Antibody substitutions at the surface of the copper chaperone CopZ

The target was the copper chaperone CopZ from Alkalibaculum: MKKTRLCIDGIVDKETQDRVIHQLYNMNGIREAQLSSDKQAIEVIYDEKTSSEEINNHLQNNGYKIFK

The starting antibody Fv, numbered sequentially along each chain, was: VH: EVQLVESGGGLVQPGGSLRLSCAASGFDIEQFPMHWVRQAPGKGLEWVASIDPDEGDTYYADSVKGRFTISADTSKNTAYLQMNSLRAEDTAVYYCARLVRGVTSYYGFYYWGQGTLVTVSS VL: DIQMTQSPSSLSASVGDRVTITCRASQSIDDDLAWYQQKPGKAPKLLIYSASYLFSGVPSRFSGSRSGTDFTLTISSLQPEDFATYYCQQIDTGLYTFGQGTKVEIK

In silico complex, binder last:
Amino acid sequence: MKKTRLCIDGIVDKETQDRVIHQLYNMNGIREAQLSSDKQAIEVIYDEKTSSEEINNHLQNNGYKIFK
Amino acid sequence: EVQLVESGGGLVQPGGSLRLSCAASGFDIEQFPMHWVRQAPGKGLEWVASIDPDEGDTYYADSVKGRFTISADTSKNTAYLQMNSLRAEDTAVYYCARLVRGVTSYYGFYYWGQGTLVTVSS
Amino acid sequence: DIQMTQSPSSLSASVGDRVTITCRASQSIDDDLAWYQQKPGKAPKLLIYSASYLFSGVPSRFSGSRSGTDFTLTISSLQPEDFATYYCQQIDTGLYTFGQGTKVEIK
């Protein structure tokens, strides 16, 4: 199990946060995705079927801008 | 890695008591509600009890209310189900489970233990 | 409490068949419904959440839908690994009521 933190442009509203979480679960290999406790990012737990690069590419290909 | 491991099942007489444990790893149980779900042999799933980490609120199915008590020991990262006044209809495999959630709602039980069998028989 | 009435209780089907399972809530639960698959001796596996979203790793032949308080799980082309028992569950009220299950058996 690996973990990554995704800082996404426009993540401040709950509707956008929900859409990002739904988008992540469309991928294979995602075990859990949730809003961070500070509400600044989505924390993602994933397995060997994907990678942090694939997760970032998936979100960018679906219109989300990922920061650092 | 999130894991849930139940223990404490066994054979007990009607009217007896048994305490189940759910040892959690990979997360802190003080940050997530913990749940018990049971399944009688050849039967469907039945939610039994939940404990909310906020203020320690507990919730029970009508079938066990007053007889079962859910609790948590955060220092051992373990939830418990104390079962008193056991009846034959309490015979089941008991699972502990944890939800996954979105921002505004819970999604469902993704994390399950392997289950522990409780048999209530004379 | 919310009652979840699931039908049918069992069905027999062949590989490649389209299978439809329904679940009715006794009152409105919005989209707060999950579907599970369970094989003998195993814990349930989350398939669908929020009535219609596939959980990660679930094959696209599974789909969920809602019409009012009626919810449907569809398997578009049944595979050998799909012979199992399926449960719906309401997540809305904190009492987490399950339907009684649907056993899908090989014909």
């Amino acid at each position: 199990m690996k973990k990554t933190r995704l800082c996404i442009d426009g993540i401040v509203d709950k509707e956008t946060q929900d859409r990002v979480i739904h988008q992540l679960y469309n991928m294979n290999g995602i075990r859990e995705a949730q809003l961070s406790s500070d509400k600044q990012a989505i924390e993602v737990i994933y397995d060997e079927k994907t990678s942090s690069e694939e997760i970032n590419n998936h979100l960018q290909n679906n219109g989300y801008k990922i920061f650092k | 890695e999130v894991q849930l491991v139940e223990s404490g099942g066994g054979l007990v007489q009607p009217g007896g008591s048994l305490r189940l444990s759910c040892a959690a790893s990979g997360f802190d149980i003080e940050q997530f509600p913990m749940h018990w779900v049971r399944q009688a042999p050849g039967k469907g799933l039945e939610w039994v009890a939940s404990i909310d980490p906020d203020e320690g609120d507990t919730y029970y199915a009508d079938s066990v209310k007053g007889r079962f008590t859910i609790s948590a020991d955060t220092s051992k990262n373990t939830a418990y189900l104390q079962m008193n006044s056991l009846r034959a209809e309490d015979t089941a495999v008991y699972y502990c489970a944890r939800l996954v959630r979105g921002v505004t709602s819970y999604y469902g039980f993704y994390y399950w233990g392997q289950g522990t069998l409780v048999t209530v028989s004379s | 409490d919310i009652q979840m009435t699931q039908s049918p209780s069992s069905l027999s089907a062949s590989v490649g068949d389209r299978v439809t399972i329904t679940c009715r809530a006794s009152q409105s639960i919005d989209d707060d419904l999950a579907w599970y698959q369970q094989k003998p001796g195993k814990a349930p596996k989350l398939l669908i959440y929020s009535a219609s979203y596939l959980f990660s790793g679930v094959p696209s032949r599974f789909s969920g839908s809602r019409s009012g308080t009626d919810f449907t799980l569809t398997i578009s082309s049944l595979q050998p690994e799909d012979f199992a028992t399926y449960y719906c569950q309401q997540i809305d009220t904190g009492l987490y009521t399950f339907g009684q299950g649907t056993k899908v058996e090989i014909k």

The structures and binding effects described here, however plausible, were all computed, and none was measured.

Round 1 made light I91S, at a CDR-L3 isoleucine that had no steady contact with CopZ. Predicted binding was reduced relative to the starting design, the initial reference. The variant could not be placed reliably on the target. No lost contact explained this, though the isoleucine may have supported neighbouring loops.

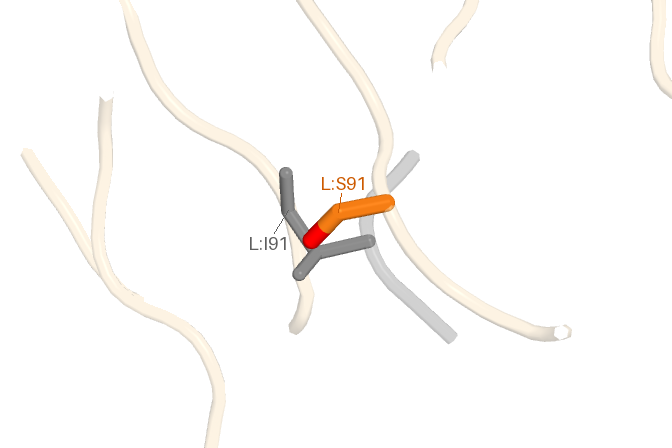
Light I91S, with no target residue near enough to draw; close-ups show old side chains gray, new ones orange and target residues blue. These views use one predicted model apiece and draw its polar contacts as dashes; only those that persist from model to model count as bonds in the text.

In round 2, light Y53E replaced a CDR-L2 tyrosine that lay against H22 in the target's helix. The variant ranked lower, and its position on CopZ was uncertain. A flexible carboxylate probably made a poor stand-in for a ring resting on the histidine.

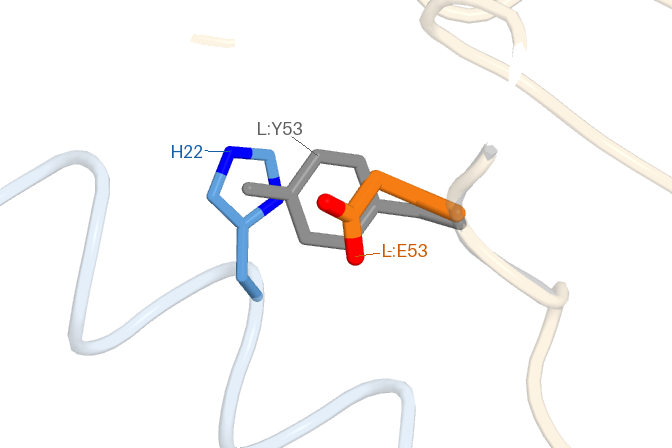
Light Y53E beside target H22, overlaid on the reference pose.

Round 3 combined heavy F32P+V103K+Y110D with light Y53F. In CDR-H3, V103 sat against target K14, Q17 and D18, hydrogen bonding to D18 through its backbone, and Y110 leaned on target R31. Heavy F32 grazed target E32 and Q34, and light Y53 met target H22. Predicted affinity was lower, with no dependable binding mode. A lysine near target K14 may have been unfavourable, but no substitution could be singled out.

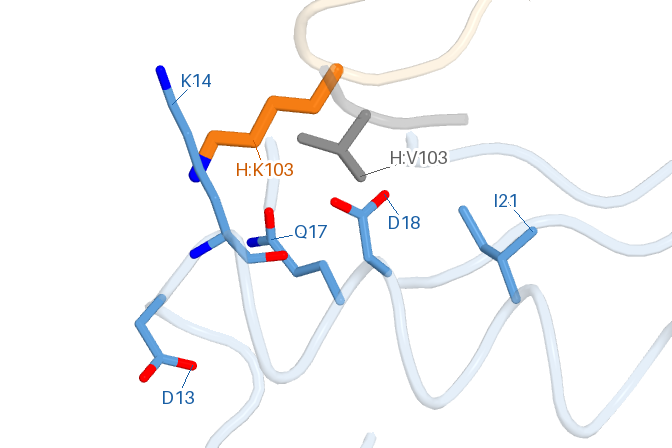
Heavy V103K with target D13, K14, Q17, D18 and I21, overlaid on the reference pose.

Round 4 returned to the isoleucine outside the contact surface with light I91Y. Predicted binding was reduced and the complex was poorly defined. Since both a smaller and a larger residue fared worse, isoleucine probably suited the antibody's own packing.

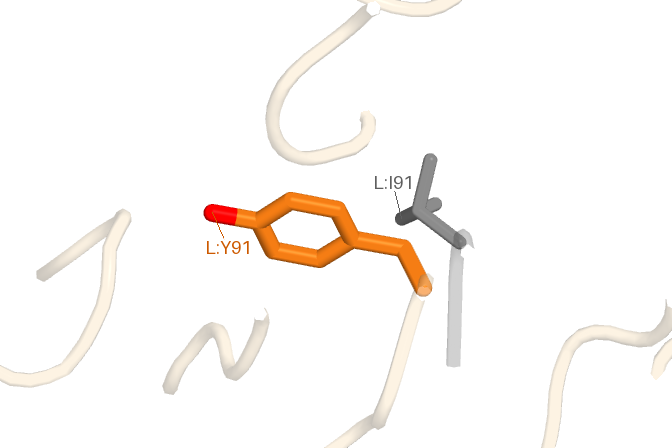
Light I91Y, with no target residue within drawing range.

Heavy T104V, in round 5, altered a CDR-H3 threonine that touched target K14 and hydrogen bonded to target D18. It ranked lower and gave no trustworthy pose. Valine has nearly the same shape but no hydroxyl, so this charged patch of helix seemed to prefer a polar neighbour.

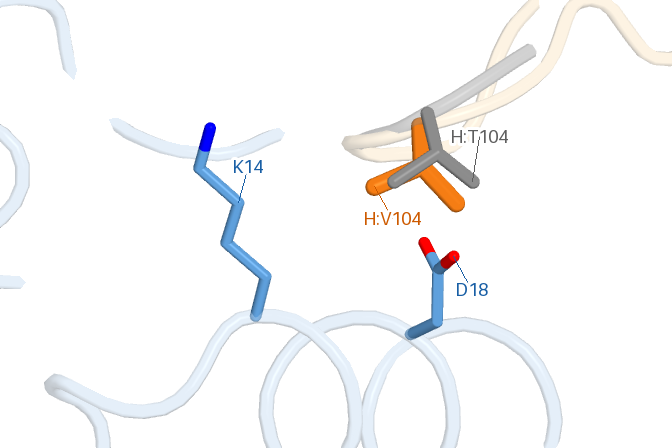
Heavy T104V with target K14 and D18.

Round 6 brought together heavy F32M+Y107N and light Y53W+S56R. Heavy Y107 covered I21, H22 and Y25 on the target helix, while heavy F32 and light Y53 made the contacts seen in round 3. Light S56 nestled against target Y25 and I30 and hydrogen bonded to the backbone of target M27, G29 and I30. Predicted affinity fell, and the docking was uncertain. Losing the broad ring at heavy 107 or forcing arginine into the serine's niche could each have been responsible.

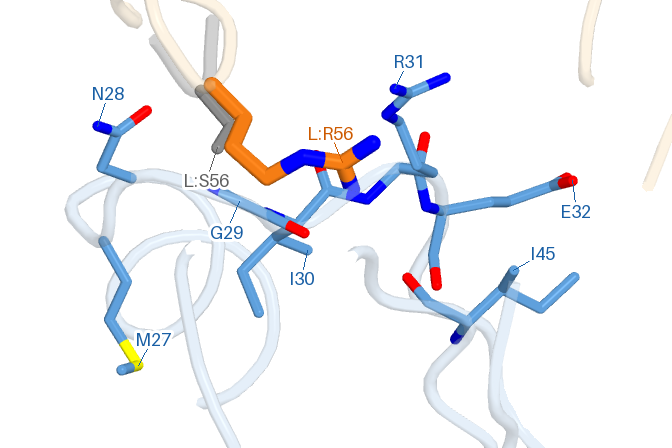
Light S56R with target M27 through E32 and I45, overlaid on the reference pose.

Round 7 tested heavy R98P with light Y49Q+F55Y. Heavy R98 formed a salt bridge with target E32. Light Y49, a framework residue, hydrogen bonded to target H22 and lay against H22 and Y25, and light F55 also met target Y25. The combination ranked lower, without a reliable pose. Proline could not keep the salt bridge, nor glutamine the aromatic surface, and those losses may have masked any effect of F55Y.

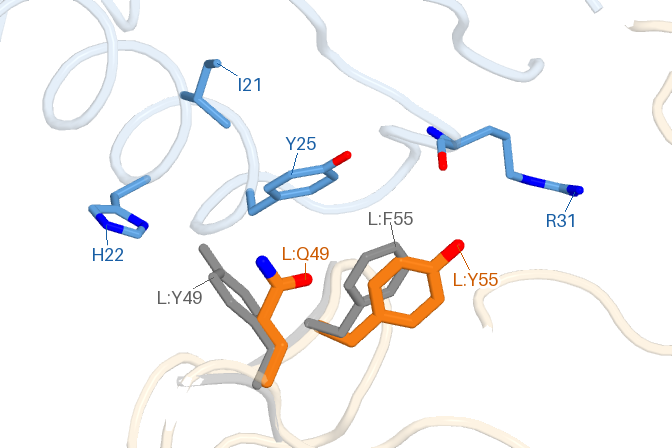
Light Y49Q+F55Y with target I21, H22, Y25 and R31, overlaid on the reference pose.

In round 8, heavy T104S+Y107H+Y110N accompanied light F55Q. The threonine had met target K14 and D18, and the three rings had covered target I21, H22, Y25 and R31. Predicted binding was reduced, and no clear complex emerged. Trading several rings for smaller polar groups probably removed too much packing surface.

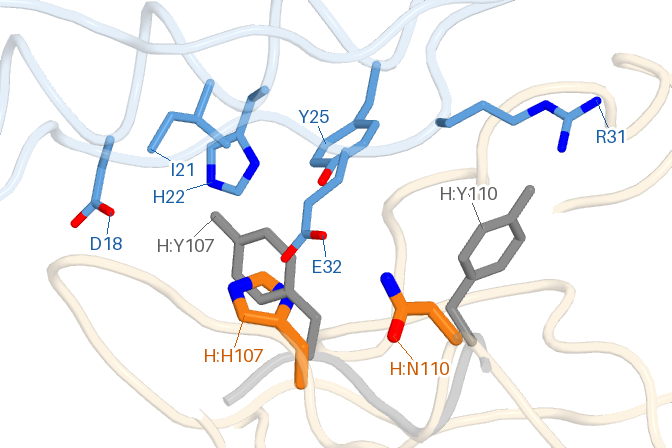
Heavy Y107H+Y110N with target D18, I21, H22, Y25, R31 and E32, overlaid on the reference pose.

Round 9 made heavy V100I, where the CDR-H3 valine rested against E32 on the target's strand. Predicted binding was improved, and this design became the reference. Isoleucine kept the same partner, so the contacts did not explain the gain, though its extra carbon may have filled the space more snugly.

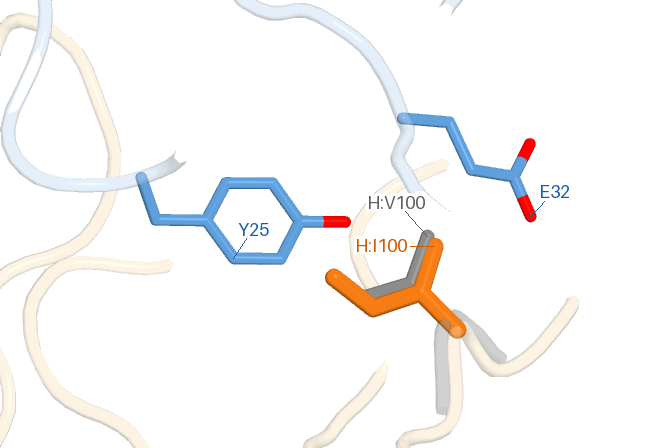
Heavy V100I with target Y25 and E32.

Round 10 joined heavy Y110K to light L54V+S56D. Heavy Y110 leaned on target R31, and light L54 brushed target Y25. Light S56 held its loop contacts and, in this reference, a backbone-to-backbone hydrogen bond with target Y25. Predicted affinity was much lower, with the pose unresolved. Lysine may have repelled target R31, and aspartate would be unable to donate side-chain hydrogen bonds to the loop's carbonyls.

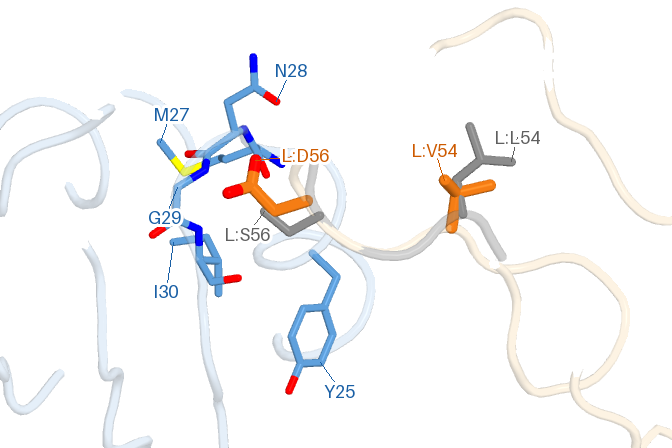
Light L54V+S56D with target Y25 and M27 through I30, overlaid on the reference pose.

Round 11 comprised heavy I100V+R101K and light I91S+L95S. Heavy I100 touched target E32, heavy R101 only skimmed target A33, and neither light residue had a steady target contact. The variant ranked far lower and could not be positioned with confidence. It undid round 9 and repeated round 1, so the drop could not be assigned to R101K or L95S.

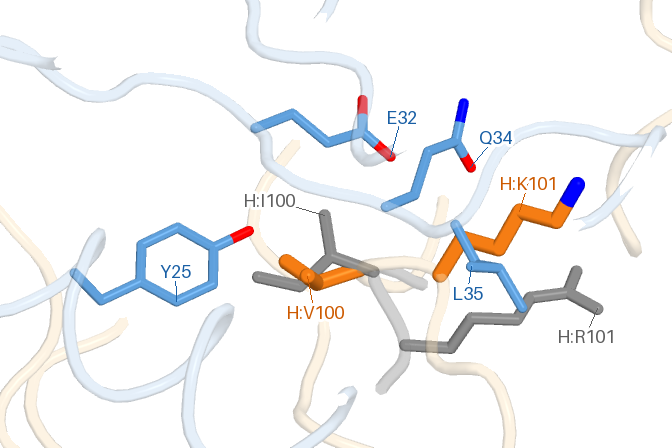
Heavy I100V+R101K with target Y25, E32, Q34 and L35, overlaid on the reference pose.

Round 12 paired heavy Y110A+Y111F with light F55Y. Heavy Y110 lay on target R31, heavy Y111 touched and hydrogen bonded to target E32, and light F55 met target Y25. Predicted binding was greatly improved, and all three substitutions entered the reference. Heavy A110 hardly reached target R31, while heavy F111 lost the hydrogen bond but lay against both R31 and E32. Light Y55 kept its contact and added a hydrogen bond to the target's R31 backbone, and heavy I100 now reached target Y25. Trimming heavy 110 may have let its neighbours settle closer, although their contributions were not separated.

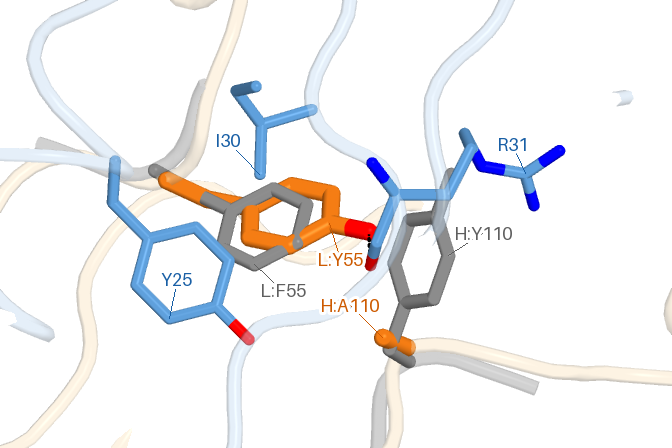
Light F55Y and heavy Y110A with target Y25, I30 and R31.

Heavy I100N, in round 13, replaced the isoleucine that now spanned target Y25 and E32. Predicted affinity dropped sharply, and no convincing pose remained. With isoleucine ahead of both valine and asparagine, the site appeared to favour hydrophobic bulk against the tyrosine ring and the glutamate's aliphatic stem.

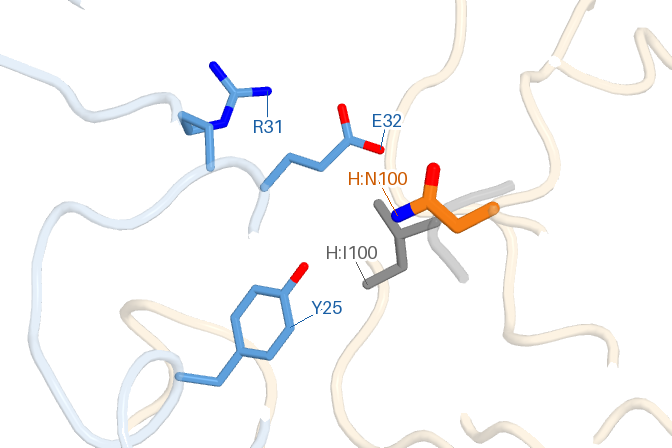
Heavy I100N with target Y25, R31 and E32, overlaid on the reference pose.

Round 14 combined heavy P53T+Y107H+F111Y with light Y55K. Heavy P53, in CDR-H2, had no steady target contact. Heavy Y107 covered the helix and by now hydrogen bonded to target D18, while heavy F111 and light Y55 held their round 12 contacts. The design ranked much lower, its placement uncertain. Histidine might not have reached target D18, and lysine would have put a positive charge near target R31, but neither was tested alone.

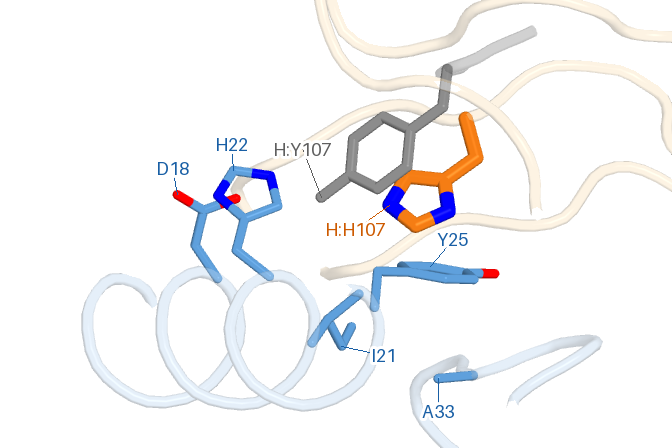
Heavy Y107H with target D18, I21, H22, Y25 and A33.

Round 15 introduced heavy Q31E with light L54P+G94S+Y96F. Of the old residues, only light L54 had a contact, a glancing one with target Y25. Predicted affinity was higher, and the set was kept. Light P54 grazed target Y25 and N26, the other three still made no steady contact, and light S56 regained its backbone hydrogen bond with target Y25. Proline may have steadied CDR-L2, but the credit belonged to the group.

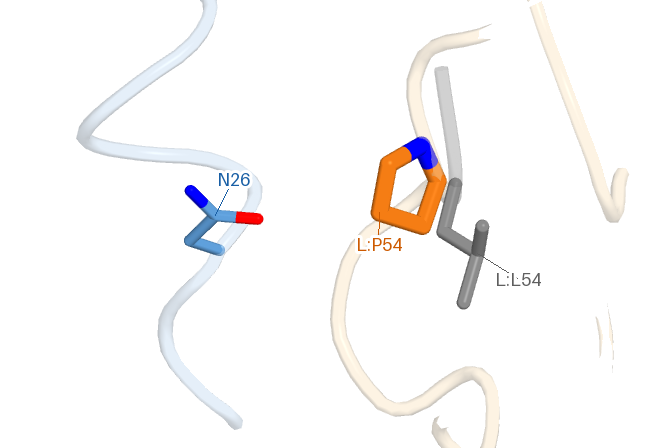
Light L54P beside target N26.

That design was the best overall, ranking far higher than the start with a confidently predicted interface. It carried heavy Q31E+V100I+Y110A+Y111F and light L54P+F55Y+G94S+Y96F.

Its sequence was: VH: EVQLVESGGGLVQPGGSLRLSCAASGFDIEEFPMHWVRQAPGKGLEWVASIDPDEGDTYYADSVKGRFTISADTSKNTAYLQMNSLRAEDTAVYYCARLIRGVTSYYGFAFWGQGTLVTVSS VL: DIQMTQSPSSLSASVGDRVTITCRASQSIDDDLAWYQQKPGKAPKLLIYSASYPYSGVPSRFSGSRSGTDFTLTISSLQPEDFATYYCQQIDTSLFTFGQGTKVEIK

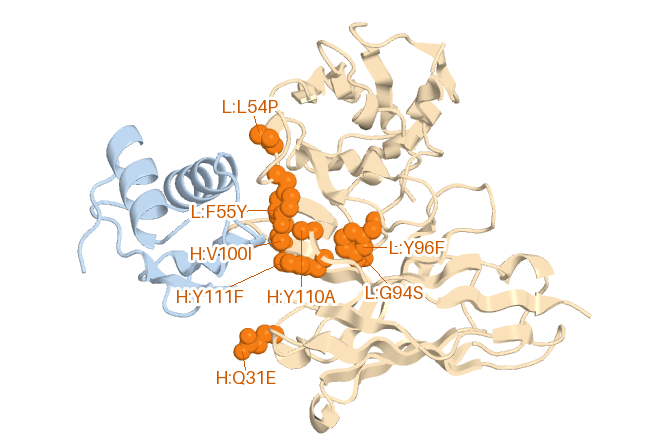
The final complex, with the target pale blue, the binder pale orange and side chains that differ from the start as orange spheres.

The predictions favoured a binder that covered the CopZ helix around H22 and Y25 with aromatic rings, at heavy 107 and light 49, 53 and 55. Heavy V103 and a polar T104 met the helix near K14, although the threonine's hydrogen bond to target D18 was absent in the final model. The target's M27 to I30 loop was served by a small hydrogen bond donor, light S56. Along the strand, heavy R98 paired with target E32, heavy R101 hydrogen bonded to target Q34, and hydrophobic heavy I100 and F111 supplied packing, with alanine sufficient at heavy 110.

The clearest things to avoid, each predicted unfavourable on its own, were asparagine at heavy 100, valine at heavy 104, glutamate at light 53, and serine or tyrosine at light 91. Charged residues at light 56 or heavy 110 and smaller polar ones at heavy 107 also ranked lower, but only in combinations, which made them weaker warnings.